# Side-chain swaps in a minibinder against CasB

The starting design is an 81-residue minibinder that lays its first helix and neighboring strands against CasB, a CRISPR Cascade complex protein from the Terrabacteria group.

Target sequence: MEDSKLNVYKETAKILRLLDNDRDKPSTKAIFANIRNSINKDSSVNMDALAFVFHNIPEEFLGSNKNLNDYEKAILTAVQMYALHQQAKVDTVLKLDYEEGEKKQNLGDALKTARDKEDDTKALDRRFNAMITSSNFDELSHHLRQMIKLLKAKSDVKVDYASLADDLYWFLKNQREGLKIKWSRSYYKFNKKEGDEKNAKQN

Starting binder sequence: GEIRRFLFYLRLRREADDFEYTLEVEVPLEDGDDGDLLEALFEFIRRFKREYREARGLDPDDNEDLDAGEFAFEFRELPPQ

Modelled complex:
Amino acid sequence: MEDSKLNVYKETAKILRLLDNDRDKPSTKAIFANIRNSINKDSSVNMDALAFVFHNIPEEFLGSNKNLNDYEKAILTAVQMYALHQQAKVDTVLKLDYEEGEKKQNLGDALKTARDKEDDTKALDRRFNAMITSSNFDELSHHLRQMIKLLKAKSDVKVDYASLADDLYWFLKNQREGLKIKWSRSYYKFNKKEGDEKNAKQN
Amino acid sequence: GEIRRFLFYLRLRREADDFEYTLEVEVPLEDGDDGDLLEALFEFIRRFKREYREARGLDPDDNEDLDAGEFAFEFRELPPQ
Repeated sequence: MEDSKLNVYKETAKILRLLDNDRDKPSTKAIFANIRNSINKDSSVNMDALAFVFHNIPEEFLGSNKNLNDYEKAILTAVQMYALHQQAKVDTVLKLDYEEGEKKQNLGDALKTARDKEDDTKALDRRFNAMITSSNFDELSHHLRQMIKLLKAKSDVKVDYASLADDLYWFLKNQREGLKIKWSRSYYKFNKKEGDEKNAKQN
Repeated sequence: GEIRRFLFYLRLRREADDFEYTLEVEVPLEDGDDGDLLEALFEFIRRFKREYREARGLDPDDNEDLDAGEFAFEFRELPPQ
């Protein structure tokens, strides 16, 4: 259920569209670089990335203390993963436009698309299973980053990073088991036409 | 804690609108405590949005989204006075 005034999906999609619509402009490329550089740093040197992302969040839900709130953590992480994935890709890696009747994508759906193209899924499955068994957000973020690098290297799949932000927010609100189930059902979904039967039975 | 001075600057430029704002802040920093700088950033963002709305004759409580446009941001420490 959406919050009364703040919709994590909607606000993240807005930020992502700002970046994606102008991704070839030099000023936007500089913003992408700052966002990527903010991924592995724990210092204030990345104030440029934080300023861009958080300026675009409605004021009433913006934090006011020395730590990021759950909303900010979720949005920043998703935007960071988008920036990481988009680097050096000619076409957009962002999925935000849906056909009529098309179900919203989650990360498990995107990863399944990559999984369906692999002859041997063991390495991808081990990484996925490690990610969904994360016990805290820092652990999840670490595994997520590695999964995005694999997805980028192995596929041309587009990811709904606004859906990712929404899922990360609910993880932070202690809905970890729900996220595990949701992503696993999508990732291990059975395909009648393809050879995913062996992996789908393990869900 | 040492009080250190910082400058924050933000400019948003769009087709029909161009607004910038600069704020000098004093931040009591503990060694290696990025939380104080994060707090200052949030205060600056709130101040920027308030100044924008006032400059445009908008309701200060109006939370309409602002397009990013051409985004320019600077953050730097100022020398001691």

Nonpolar binder side chains cover a helical patch formed by target M47, L50, A51, F52, F54 and H55. The binder's first helix also follows the target loop from L62 to L68, while its second helix lies near target K14. All structures and binding changes here are computed, not measured. Each round tests a swap on the working design, the best one so far.

## Round 1: F48H

Does F48H leave the binder's affinity intact? No, predicted affinity drops sharply.

Binder F48, in the first helix, has no stable contact with the target, yet with histidine there the binder cannot be placed reliably. The more polar ring may disturb the nonpolar packing that supports this helix.

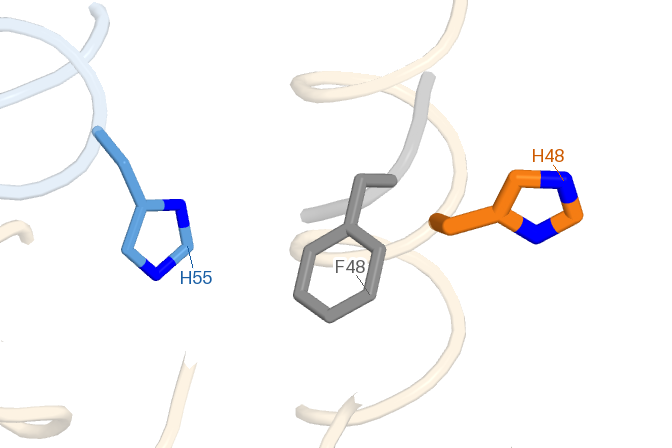
F48H laid onto the earlier pose near target H55, with the old side chain gray, the new one orange and the target residue blue. Dashes in these pictures mark polar contacts in a single prediction; a bond that most other predictions lack is treated as absent in the text.

## Round 2: L12Y

Relative to the working design, is the L12Y variant a tighter or a looser binder? Looser, by prediction.

Binder L12, on the first strand, rests against target H55. Tyrosine gives up that contact and finds no lasting replacement, which suggests that its larger ring fits this spot poorly.

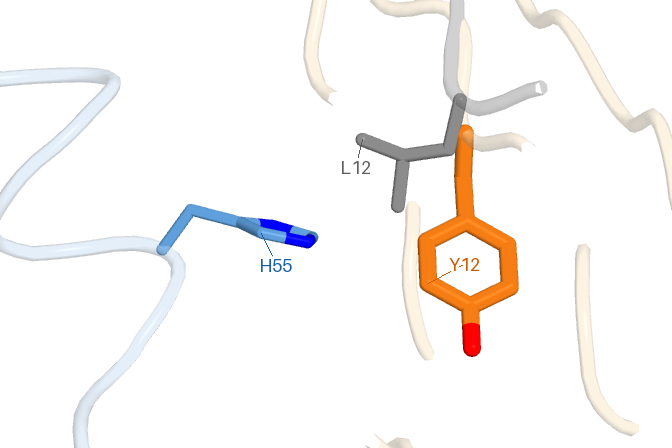
L12Y beside target H55.

## Round 3: F6Y

Would you expect F6Y to loosen the binder's hold? No, the modelled hold is about the same.

Neither ring at this first-strand position engages the target consistently, so the added hydroxyl probably has little to help or hinder.

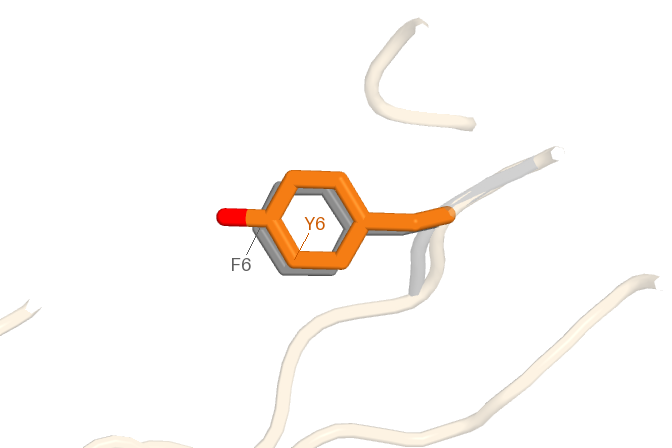
F6Y, with no target residue near enough to draw.

## Round 4: F42R

Does F42R leave affinity where it was? No, predicted affinity increases, and the swap joins the working design.

Binder F42, in the first helix, lies against target F54, L62, G63, L68 and E72. Arginine still touches target F54, L62 and G63, but also hydrogen-bonds to the backbone of G63, N65 and N67 and forms a salt bridge with E72. The site seems to suit a greasy stem with a charged tip that can satisfy loop carbonyls, as a phenyl ring cannot. Nearby, binder D33 gains a salt bridge with target K66.

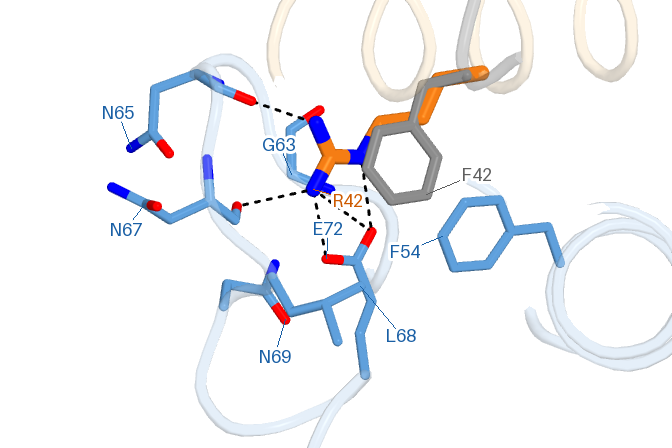
F42R among target F54, G63, N65, N67, L68 and E72.

## Round 5: R46K

Is the R46K variant tighter or looser than the working design? Neither; computed affinity roughly matches.

Binder R46, in the first helix, touches target L62 and hydrogen-bonds to the backbone of G63. Lysine keeps the L62 contact and trades the hydrogen bond for contact with target E59. Either long, basic side chain appears to serve.

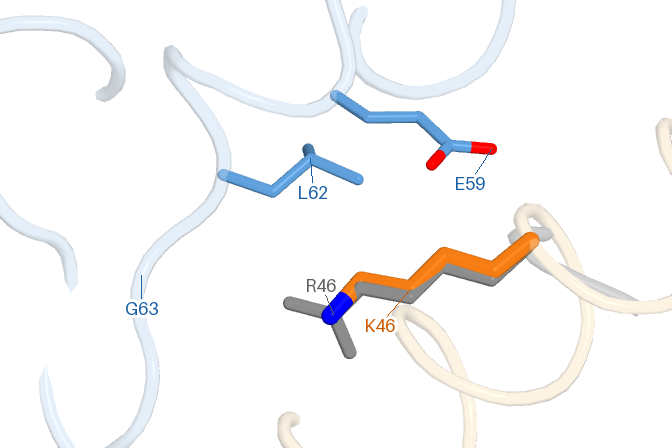
R46K with target E59, L62 and G63.

## Round 6: F71I

Would you expect F71I to weaken the hold on CasB? No, the predicted hold is essentially unchanged.

Binder F71, on the third strand, covers target A51, F52 and H55. Isoleucine loses A51 but keeps the others, so a smaller nonpolar group seems sufficient.

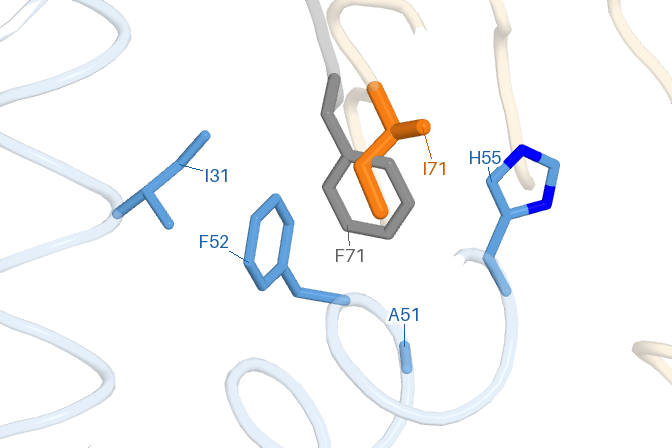
F71I with target I31, A51, F52 and H55.

## Round 7: N63V

Does N63V leave affinity intact? Yes, predicted affinity holds.

Binder N63, in the second helix, hydrogen-bonds to target E60, whereas valine finds no steady partner. That bond may be worth little because water can replace it.

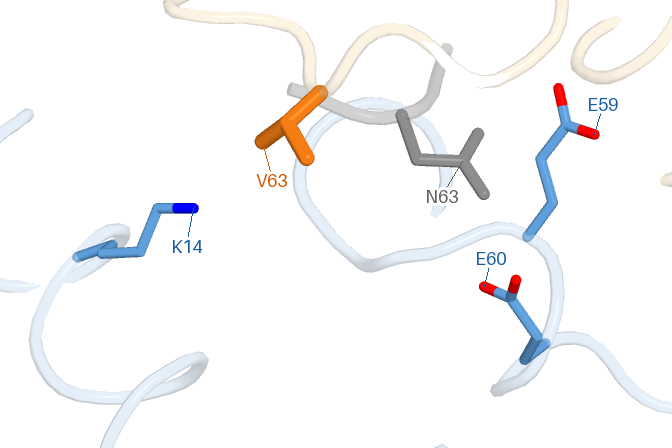
N63V near target K14, E59 and E60.

## Round 8: D67R

Compared with the working design, does the D67R variant bind more tightly or more loosely? More tightly, by prediction, so the swap is carried forward.

Binder D67, in the second helix, only grazes target N56. Arginine forms a salt bridge with target E11, lies against K14 and N56, and hydrogen-bonds to the N56 backbone. Binder E64 also pairs with target K14, and binder L66 gains a backbone hydrogen bond to target H55. Together these gains seem to outweigh placing a positive charge close to target K14.

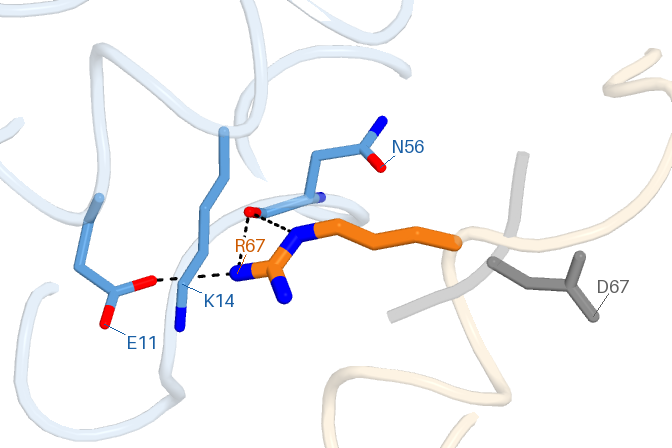
D67R with target E11, K14 and N56.

## Round 9: G32P

Would you expect G32P to loosen the binder's hold? No, it tightens the modelled hold and enters the working design.

Neither residue at this loop position makes lasting contact with CasB. Proline restricts the backbone and may steady the approach to the first helix. Consistent with an indirect effect, binder D34 now touches target V45, and binder I45 touches target A51.

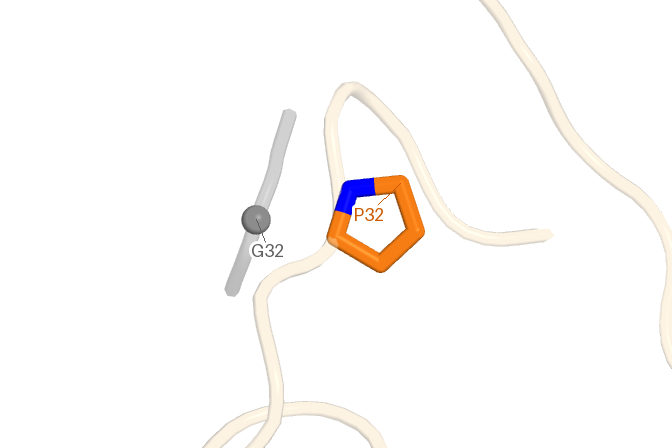
G32P, with the old binder laid onto the new pose and no target residue near enough to draw.

## Round 10: F71M

Does F71M preserve affinity? Yes, computed affinity is about the same.

Like isoleucine earlier, methionine keeps target F52 and H55 and lets go of A51. This strand position appears to accept varied nonpolar shapes, aromatic or not.

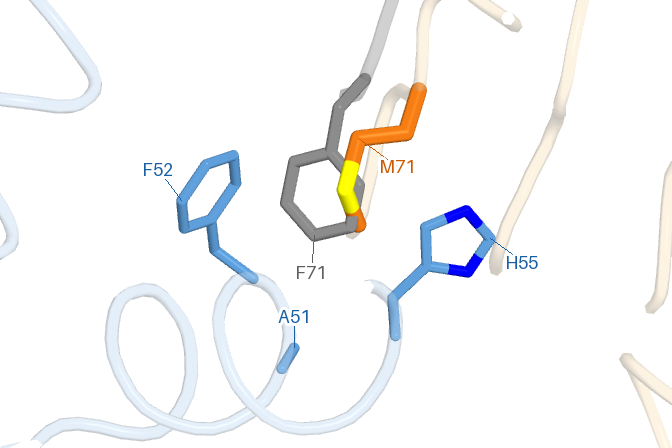
F71M against target A51, F52 and H55.

## Round 11: R53K

Is the R53K variant a tighter or a looser binder than the working design? Neither; predicted affinity is similar.

Binder R53, in the first helix, forms a salt bridge with target E59. Lysine does not, and binder K49 loses its bridge to the same glutamate. These charge pairs apparently add little, though a new hydrogen bond from binder R46 to the target L62 backbone may compensate.

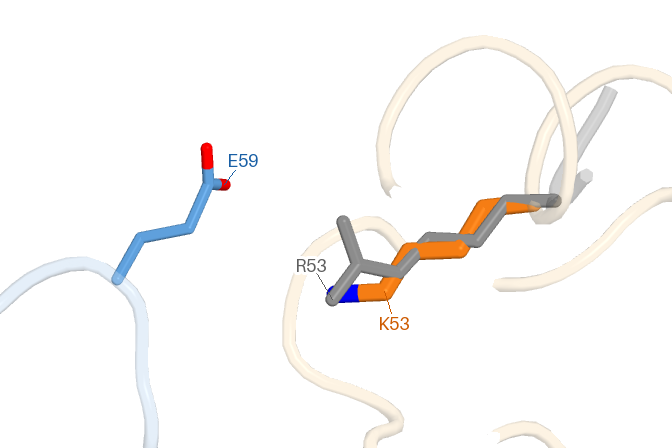
R53K near target E59.

## Round 12: L41A

Would you expect L41A to loosen the grip on the target? No, the predicted grip stays much the same.

Binder L41, in the first helix, nestles against target M47, L50, A51 and F54. Alanine reaches only M47 and F54. The surrounding nonpolar contacts may be enough to tolerate a smaller side chain.

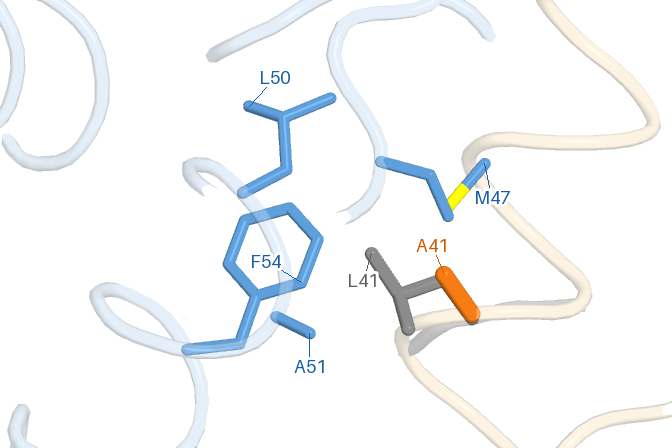
L41A with target M47, L50, A51 and F54.

## Round 13: D34Y

Does D34Y leave affinity intact? No, predicted affinity drops.

Binder D34, at the start of the first helix, touches target V45. Tyrosine loses that contact and merely brushes target L50 and L68, while binder F8 parts from target M47. The bulky ring may be hard to seat beside this target loop.

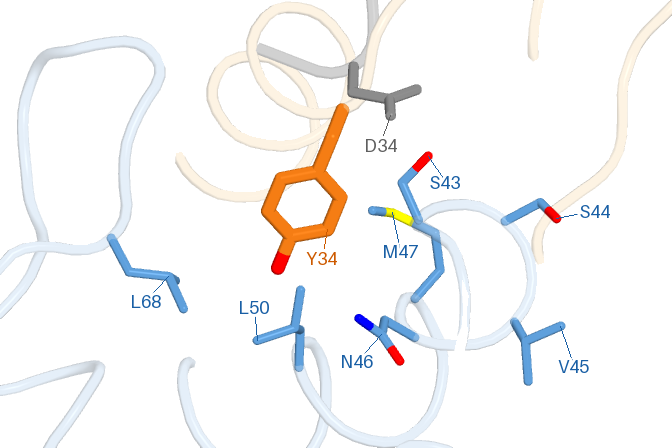
D34Y near target S43, S44, V45, M47, L50 and L68.

## Round 14: D34L

Relative to the working design, is the D34L variant tighter or looser? Neither; modelled affinity is comparable.

Leucine also leaves target V45, but settles against target D42 and S44. The negative charge therefore seems dispensable, and tyrosine's penalty more likely reflects its size or shape.

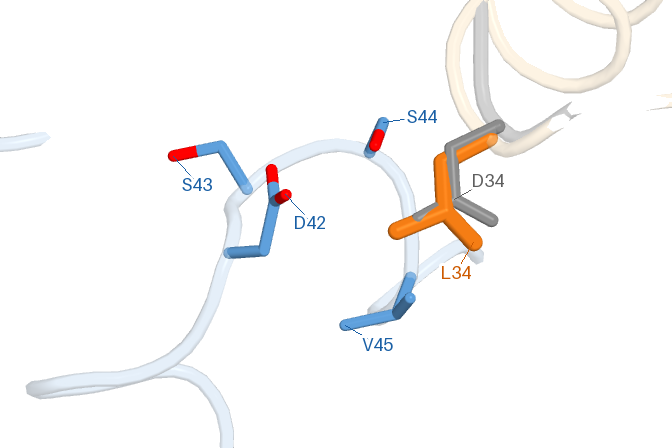
D34L beside target D42, S43, S44 and V45.

## Round 15: E15K

Would you expect E15K to loosen the binder's hold? No, the computed hold is effectively unchanged.

Neither glutamate nor lysine in this binder loop has a persistent target partner, which probably explains why reversing the charge matters so little.

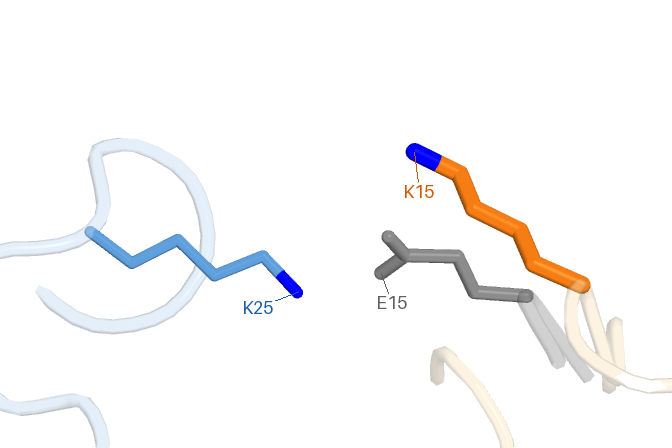
E15K near target K25.

## Round 16: L41R

Does L41R leave affinity intact? No, predicted affinity falls steeply.

Arginine keeps target M47 and F54 and hydrogen-bonds to the S44 backbone, but loses L50 and A51. Alanine loses those same contacts without penalty, so the likelier cause is forcing a long, charged side chain into a nonpolar patch.

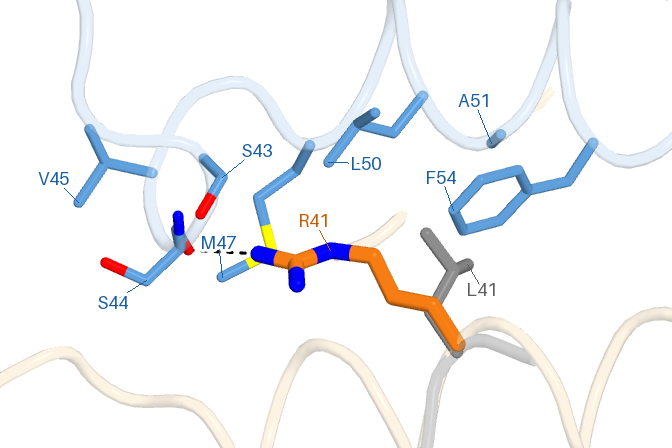
L41R among target S44, M47, L50, A51 and F54.

## What CasB wants from a binder

The best design overall is F42R+D67R+G32P, predicted to bind far better than the start.

Final binder sequence: GEIRRFLFYLRLRREADDFEYTLEVEVPLEDPDDGDLLEALREFIRRFKREYREARGLDPDDNEDLRAGEFAFEFRELPPQ

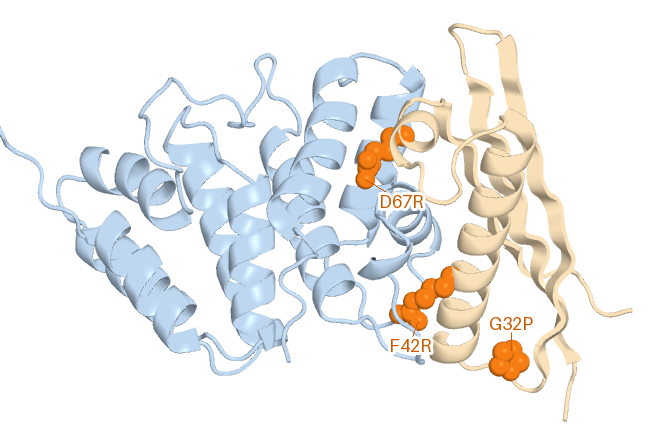
The final complex, with the target pale blue, the binder pale orange and side chains that differ from the start as orange spheres.

The predictions favor a nonpolar center, with binder L38, L41, I45, F71, F73 and F75 covering the target surface from M47 to H55. Around it, they favor arginine at binder position 42, reaching target E72 and the loop backbone, and at binder position 67, reaching target E11 and N56. Proline is preferred to glycine at binder position 32, perhaps for its stiffness.

Other binder positions are more forgiving: 71 accepts isoleucine or methionine, 41 accepts alanine, 34 accepts leucine, 63 accepts valine, and 46 and 53 accept lysine, each tested singly.

The predictions argue against tyrosine at binder positions 12 and 34, and most strongly against arginine at 41 or histidine at 48. Arginine appears to help where the target offers carboxylates and backbone carbonyls, and to hurt where the surface is mainly nonpolar.